# Side-chain swaps in a minibinder against a bacterial KilA-N domain protein

This site on a bacterial KilA-N DNA-binding domain-containing protein mixes nonpolar side chains with charged and polar ones, across both helices and loops. A binder has to cover the greasy patches without stranding the charges beside them. All structures and outcomes here are computed, and none has been tested experimentally.

Target sequence: MKKTAVIPIERIEKSILVIRSKKVMIDADLAVLYGVTTKRLNEQVKRNKGRFPEDFMFKLTKREKQEVVAKCDHLSRLKFSPVLPNAFTEHGAVMLASVLNSKRAIETSLLVVRAFVRLREILSTHKELASKLKELELRIETHDEQIMAIFEAINQLLTPPEKPIKKIGFIVGE

Starting minibinder, 82 residues: MKTMAEYYSELAKAMDNAKNAKEMLEELFKFEKEAQKFNEEDRAIALKVLAIYYALVAEQEEKEAKEKKKKGKKGGKKGGKN

Backbone model:
């Protein structure tokens, strides 16, 4: 039996490139994952330019683009585009999800970030994390559906044995 | 007052330099306090960014707990892997 609505982590991992000794994903691949057009993604970057420092995003050179196209079959169509793609680090992918007004982008961002960098050790008995996340949720006091979706996802990760598992309605089925 | 670019660059460096989840959480708490001083638009975006990082830390904590159980079972043969 096959599931029909899941983004495979392996596909996300194949989209991660190493350029300038940094793990990055180009704008076209992030746009697909976040469910937006590359045009809309780059419009949001332009509107939020001051939130994308060099640690978050850089534009590929012609040489870098040629190298990526030669090495990655799924990017071969970029060969015919005169535009140099933007490359986003893990931090840039987080910022993109935060500035896009898309429920899909927020939900997918955890998968994207997970594929970039795995966190090292976490103190499994660190109760301050759960308390802090609950406190943060209350203080944000927002009608912002994207922020609420983040906290629902976090709550499911931190306390799944204490809560009945429900599908995330406003992320999946609204 | 620092710019948003400076704020986010410092945040990225802090996340990259943190050696474990505890250090990450300490940095996230610090950046969250600073974000409370921003105007509404800047604060809203910053809090979304921080919430995503909090989610990542929580996910890693769950994975590490599962790996410790797995490692403890293998270490039970000898107990020397801990």

Every swap is made in the binder. Each design is built from, and compared with, the best one so far, called the parent.

## L25E and F29L

The model says L25E with F29L strengthens the interface. In helix 2, L25 lies against target L129 and F29 against target K132. After a shift in pose, E25 meets target L136 and forms a salt bridge with target R139, which L29 only grazes. The charge pair may help, but neither swap is tested alone. Both are kept.

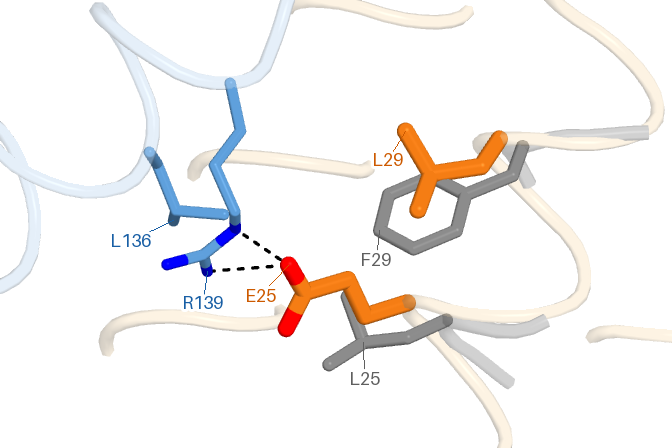
L25E and F29L near target L136 and R139, with old side chains gray, new ones orange and target residues blue. Dashes in these pictures mark polar contacts in a single prediction; some don't hold up in repeat predictions, and the text doesn't count them.

## E32K, Y53F, L56V and E59F

The E32K, Y53F, L56V, E59F variant is predicted to bind far less tightly than the parent, and has no reliable pose. In helix 3, Y53F removes the hydroxyl from a residue hydrogen-bonded to target H91, L56V shortens a contact with target V113, and E59F removes the charge paired with target R114. Any could contribute, as could the charge reversal at 32.

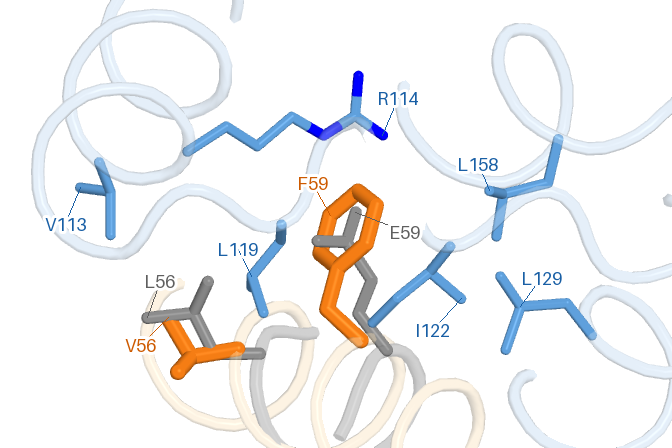
E59F and L56V with target V113, R114 and L119.

## Y8E

Y8E severely compromises predicted affinity, leaving the binder's placement uncertain. In helix 1, Y8 rests on target R51, P53, F56 and M95. Glutamate probably suits this largely nonpolar patch poorly, offering a charge in place of a broad ring.

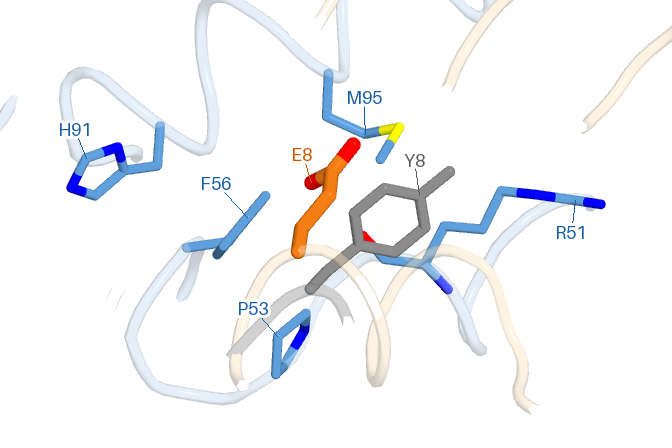
Y8E with target R51, P53, F56 and M95.

## A12L, E25Q, D42Y and A55S

The model says A12L, E25Q, D42Y and A55S together greatly weaken the interface, and it settles on no pose. Leucine may crowd the spot where A12 meets target F56 and H91. E25Q and D42Y also remove the charges paired with target R139 and R51, respectively, so the cause is unresolved.

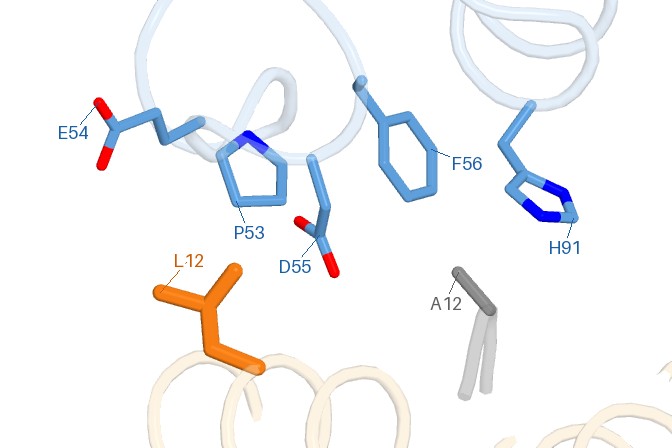
A12L with target P53, F56 and H91.

## A5K

The A5K variant is predicted to bind more tightly than the parent. This helix 1 position keeps its backbone hydrogen bond to target G50, while lysine adds packing against target G50 and P53. Binder L56 also gains target L110. With no new salt bridge, lysine's long hydrocarbon stem is the likelier source of the benefit. K5 is kept.

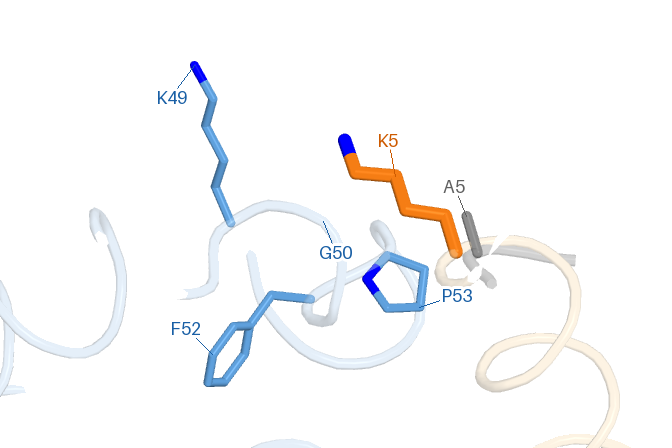
A5K with target G50, F52 and P53.

## Y8N

Y8N sharply lowers predicted affinity. Asparagine hydrogen-bonds to the backbone of target R51 and still touches P53 and F56, but loses tyrosine's packing on R51 and M95. The pose shifts, and binder E25 leaves target L136. In this parent, the new bond apparently cannot make up for the ring.

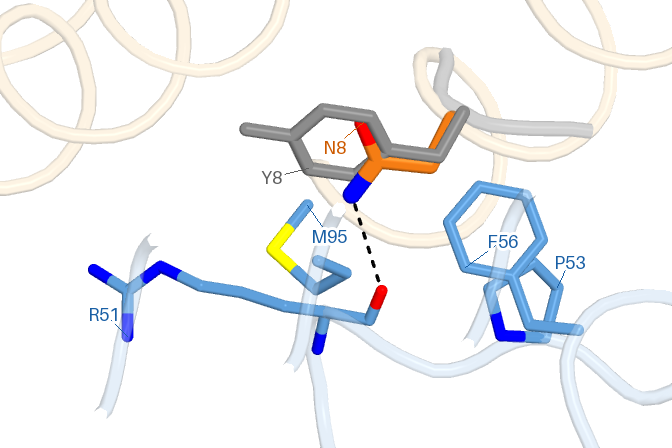
Y8N with target R51, P53, F56 and M95.

## A12G, E41Q, A55P and E59D

In the model, A12G, E41Q, A55P and E59D greatly weaken the interface, and no dependable pose emerges. Glycine at 12 and proline at 55 could destabilize helices 1 and 3, while aspartate at 59 has less reach toward target R114. Their effects cannot be separated.

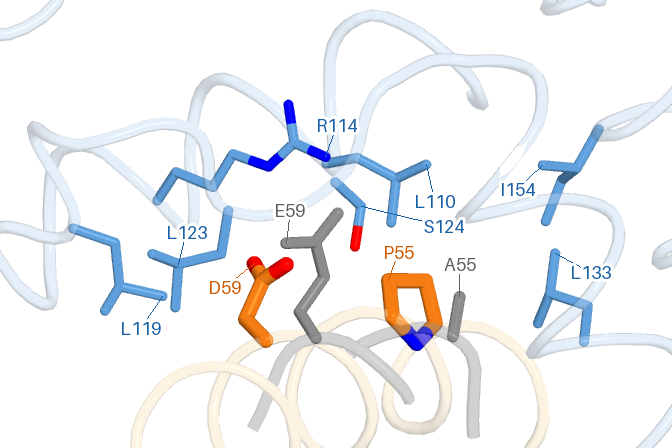
A55P and E59D with target L110, R114 and L133.

## V49A

The V49A variant is expected to bind much less tightly than the parent, with its position unresolved. V49 in helix 3 sits against target M95, and trimming two methyl groups plausibly removes packing that this parent depends on.

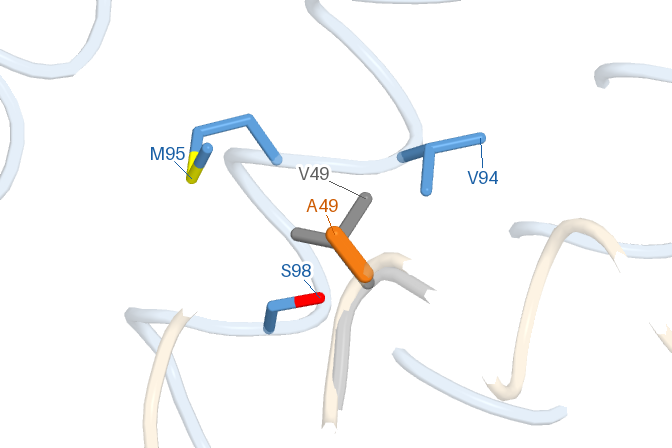
V49A with target V94, M95 and S98.

## T3S, Y8N, Y54R and G72A

T3S, Y8N, Y54R and G72A together boost predicted affinity. N8 again bonds to the backbone of target R51, but now reaches M95 as well as P53 and F56. R54 gives up tyrosine's contacts with target L136, I140 and F151, and positions 3 and 72 make no lasting contact.

The pose shifts: binder E25 loses its salt bridge, while K5 gains target F52, I45 gains target V99, and E41 pairs with target R51. Since Y8N alone fares badly in the same parent, its companions evidently change the outcome, though which matters is unknown. All four are kept.

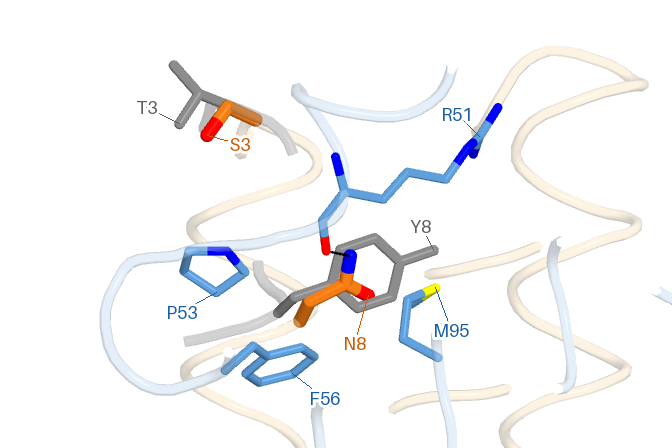
Y8N and T3S, with target R51, P53, F56 and M95.

## D42S

The model says D42S greatly weakens the interface and leaves no trustworthy pose. D42 in helix 3 forms a salt bridge with target R51, which neutral serine cannot replace. This lone swap suggests that the charge matters even with binder E41 next door.

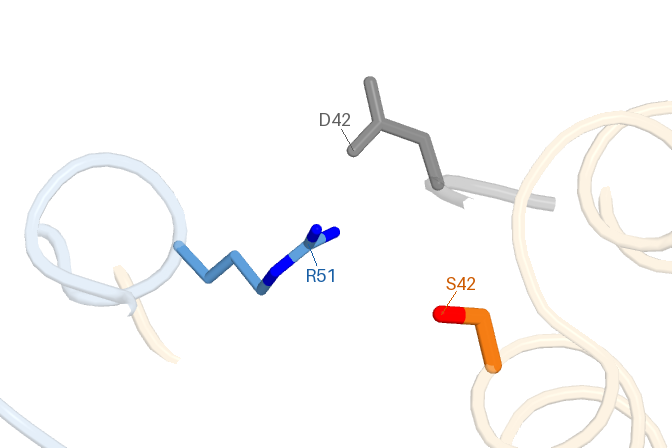
D42S with target R51.

## M1Q and K66E

The M1Q, K66E variant is predicted to bind far more weakly than the parent. Neither position holds a steady target contact before or after. The pose moves and binder N8 loses target M95, but the contacts do not explain so large a drop.

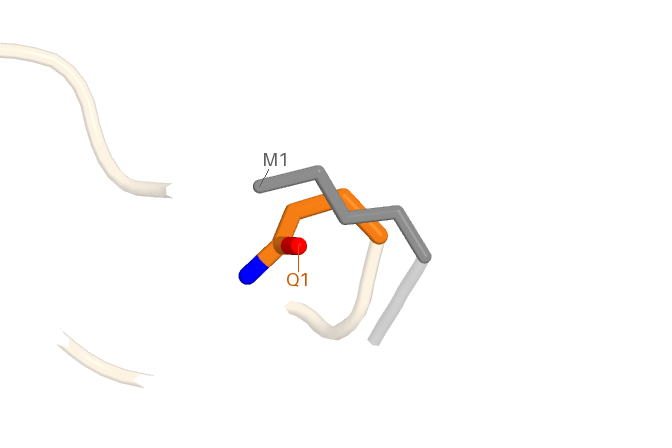
M1Q, with no target residue close enough to draw.

## S9T, M15N, D42E and Y53W

S9T, M15N, D42E and Y53W severely compromise predicted affinity, and the binder cannot be placed with confidence. In the parent, S9 hydrogen-bonds to target D55, D42 pairs with target R51, and Y53 bonds to target H91, which M15 brushes. Three swaps keep similar chemistry but add bulk, so fit may be the problem.

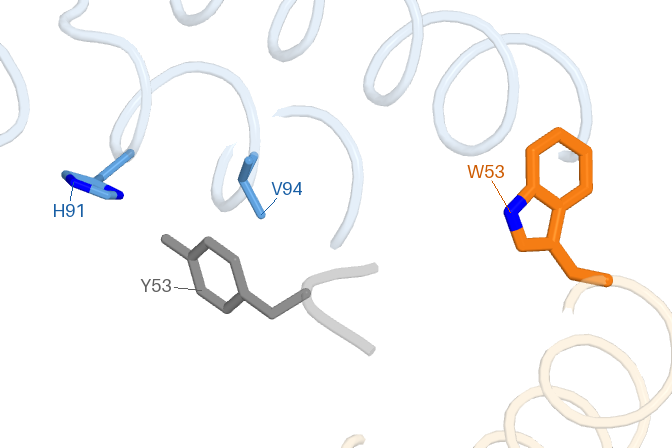
Y53W with target H91 and V94.

## M1Q and N39S

The model says M1Q with N39S greatly weakens the interface, with no clear pose. Both are loop positions without lasting target contacts in the parent, so the contacts offer no explanation. M1Q has now featured in two poor designs, but never alone.

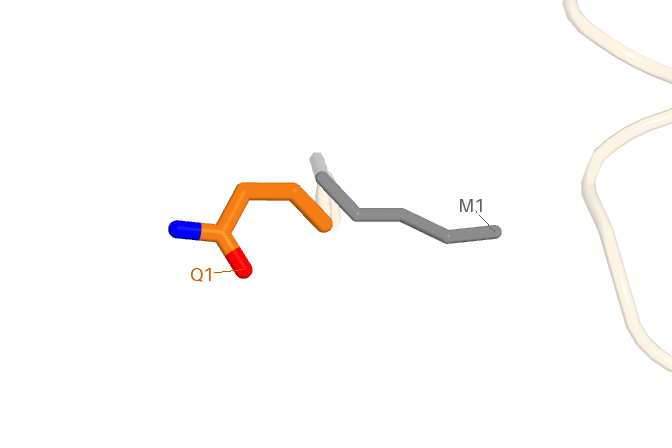
M1Q, shown without target residues because none is near enough.

## L29D, V49A, A51G and V57A

The L29D, V49A, A51G, V57A variant is predicted to bind more tightly than the parent. Position 49 trades packing on target V94 and M95 for a backbone hydrogen bond to target S98. Binder K48 also gains S98, while N8 loses M95. The other three swapped positions have no steady contacts.

Smaller side chains may let helix 3 settle against target S98. V49A alone fares badly in an earlier parent, however, so its effect seems to depend on context. All four swaps are kept.

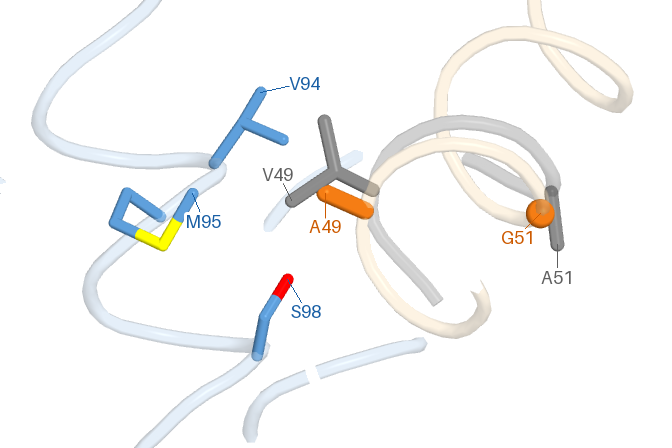
V49A and A51G with target V94, M95 and S98.

## D16M, E41Q, I45V and A55N

D16M, E41Q, I45V and A55N sharply reduce predicted affinity and leave the pose undetermined. D16M ends a like-charge approach to target E90 but sacrifices a hydrogen bond to target H91. E41Q removes a charge paired with target R51, I45V trims a residue touching target R51, S98 and V99, and A55N puts an amide by target L110. No single cause stands out.

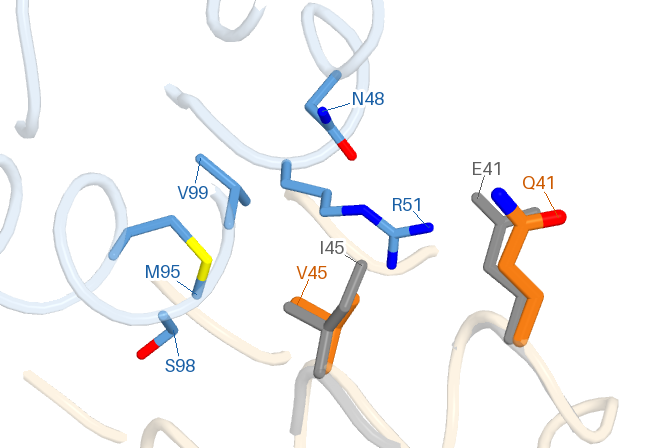
I45V and E41Q with target R51, S98 and V99.

## A12L, E41Q, I45P and E59F

The model says A12L, E41Q, I45P and E59F greatly weaken the interface, and it finds no convincing pose. The charges paired with target R51 and R114 disappear from positions 41 and 59. Proline may also distort helix 3, and leucine may crowd target F56.

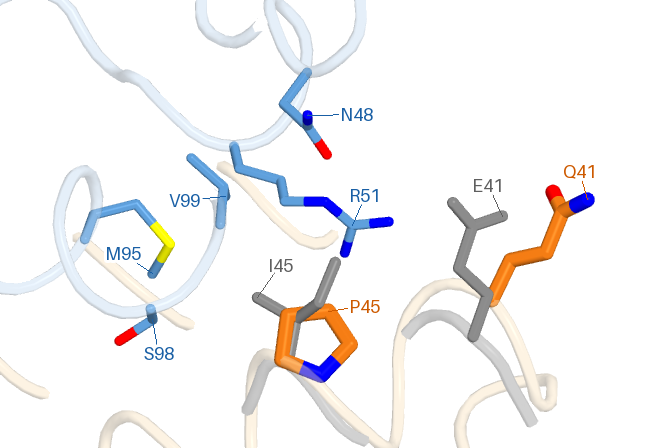
I45P and E41Q with target R51, M95 and V99.

## N8D, D16G, K48Q and A55L

The N8D, D16G, K48Q, A55L variant is expected to bind much less tightly than the parent. D8 gains a salt bridge with target R51, Q48 hydrogen-bonds to target N101, and L55 stays on target L110. However, G16 loses target H91, and binder K5 loses target G50 and F52. These helix 1 losses may outweigh the new polar contacts.

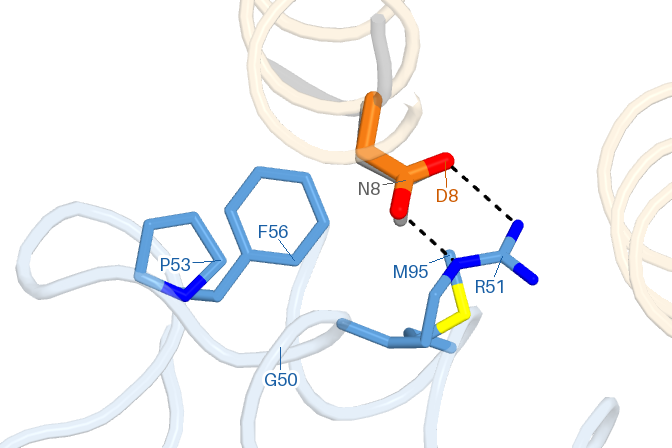
N8D with target G50, R51, F56 and M95.

## The best design and what the target favors

The best design comes from the L29D, V49A, A51G, V57A step. It is predicted to be far better than the start, with a confidently modelled interface.

Final sequence: MKSMKEYNSELAKAMDNAKNAKEMEEELDKFEKEAQKFNEEDRAIALKALGIYRALAAEQEEKEAKEKKKKAKKGGKKGGKN

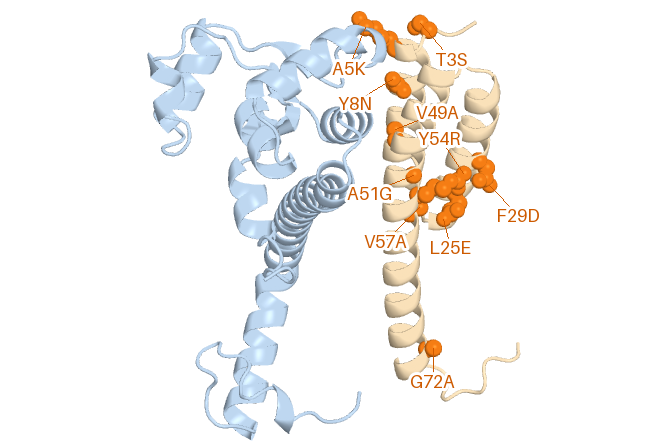
The whole final complex, with the target pale blue, the binder pale orange and side chains that differ from the start as orange spheres.

The predictions favor an interface carried by binder helices 1 and 3. In helix 1, they favor a long side chain at 5 along target G50, F52 and P53. Position 8 covers target P53 and F56, as tyrosine or, with suitable companion swaps, asparagine. Small A12 fits by target F56, while S9 and D16 hydrogen-bond to target D55 and H91.

In helix 3, the favored design sets acids at 41 and 42 against target R51 and at 59 against target R114, with K63 facing target E121. Nonpolar I45, I52, A55 and L56 cover target V99, V94, I106, L110 and V113. Y53 bonds to target H91, and K48 and A49 lie against target S98. Single swaps support the roles of 5, 8, 42 and 49; the rest are inferred from contacts and combined swaps.

The predictions disfavor losing the acid at 42, placing glutamate at 8, and shrinking 8 or 49 in isolation. Less certainly, they disfavor proline in helix 3, extra bulk at 12 or 55, and removing the acids at 41 or 59.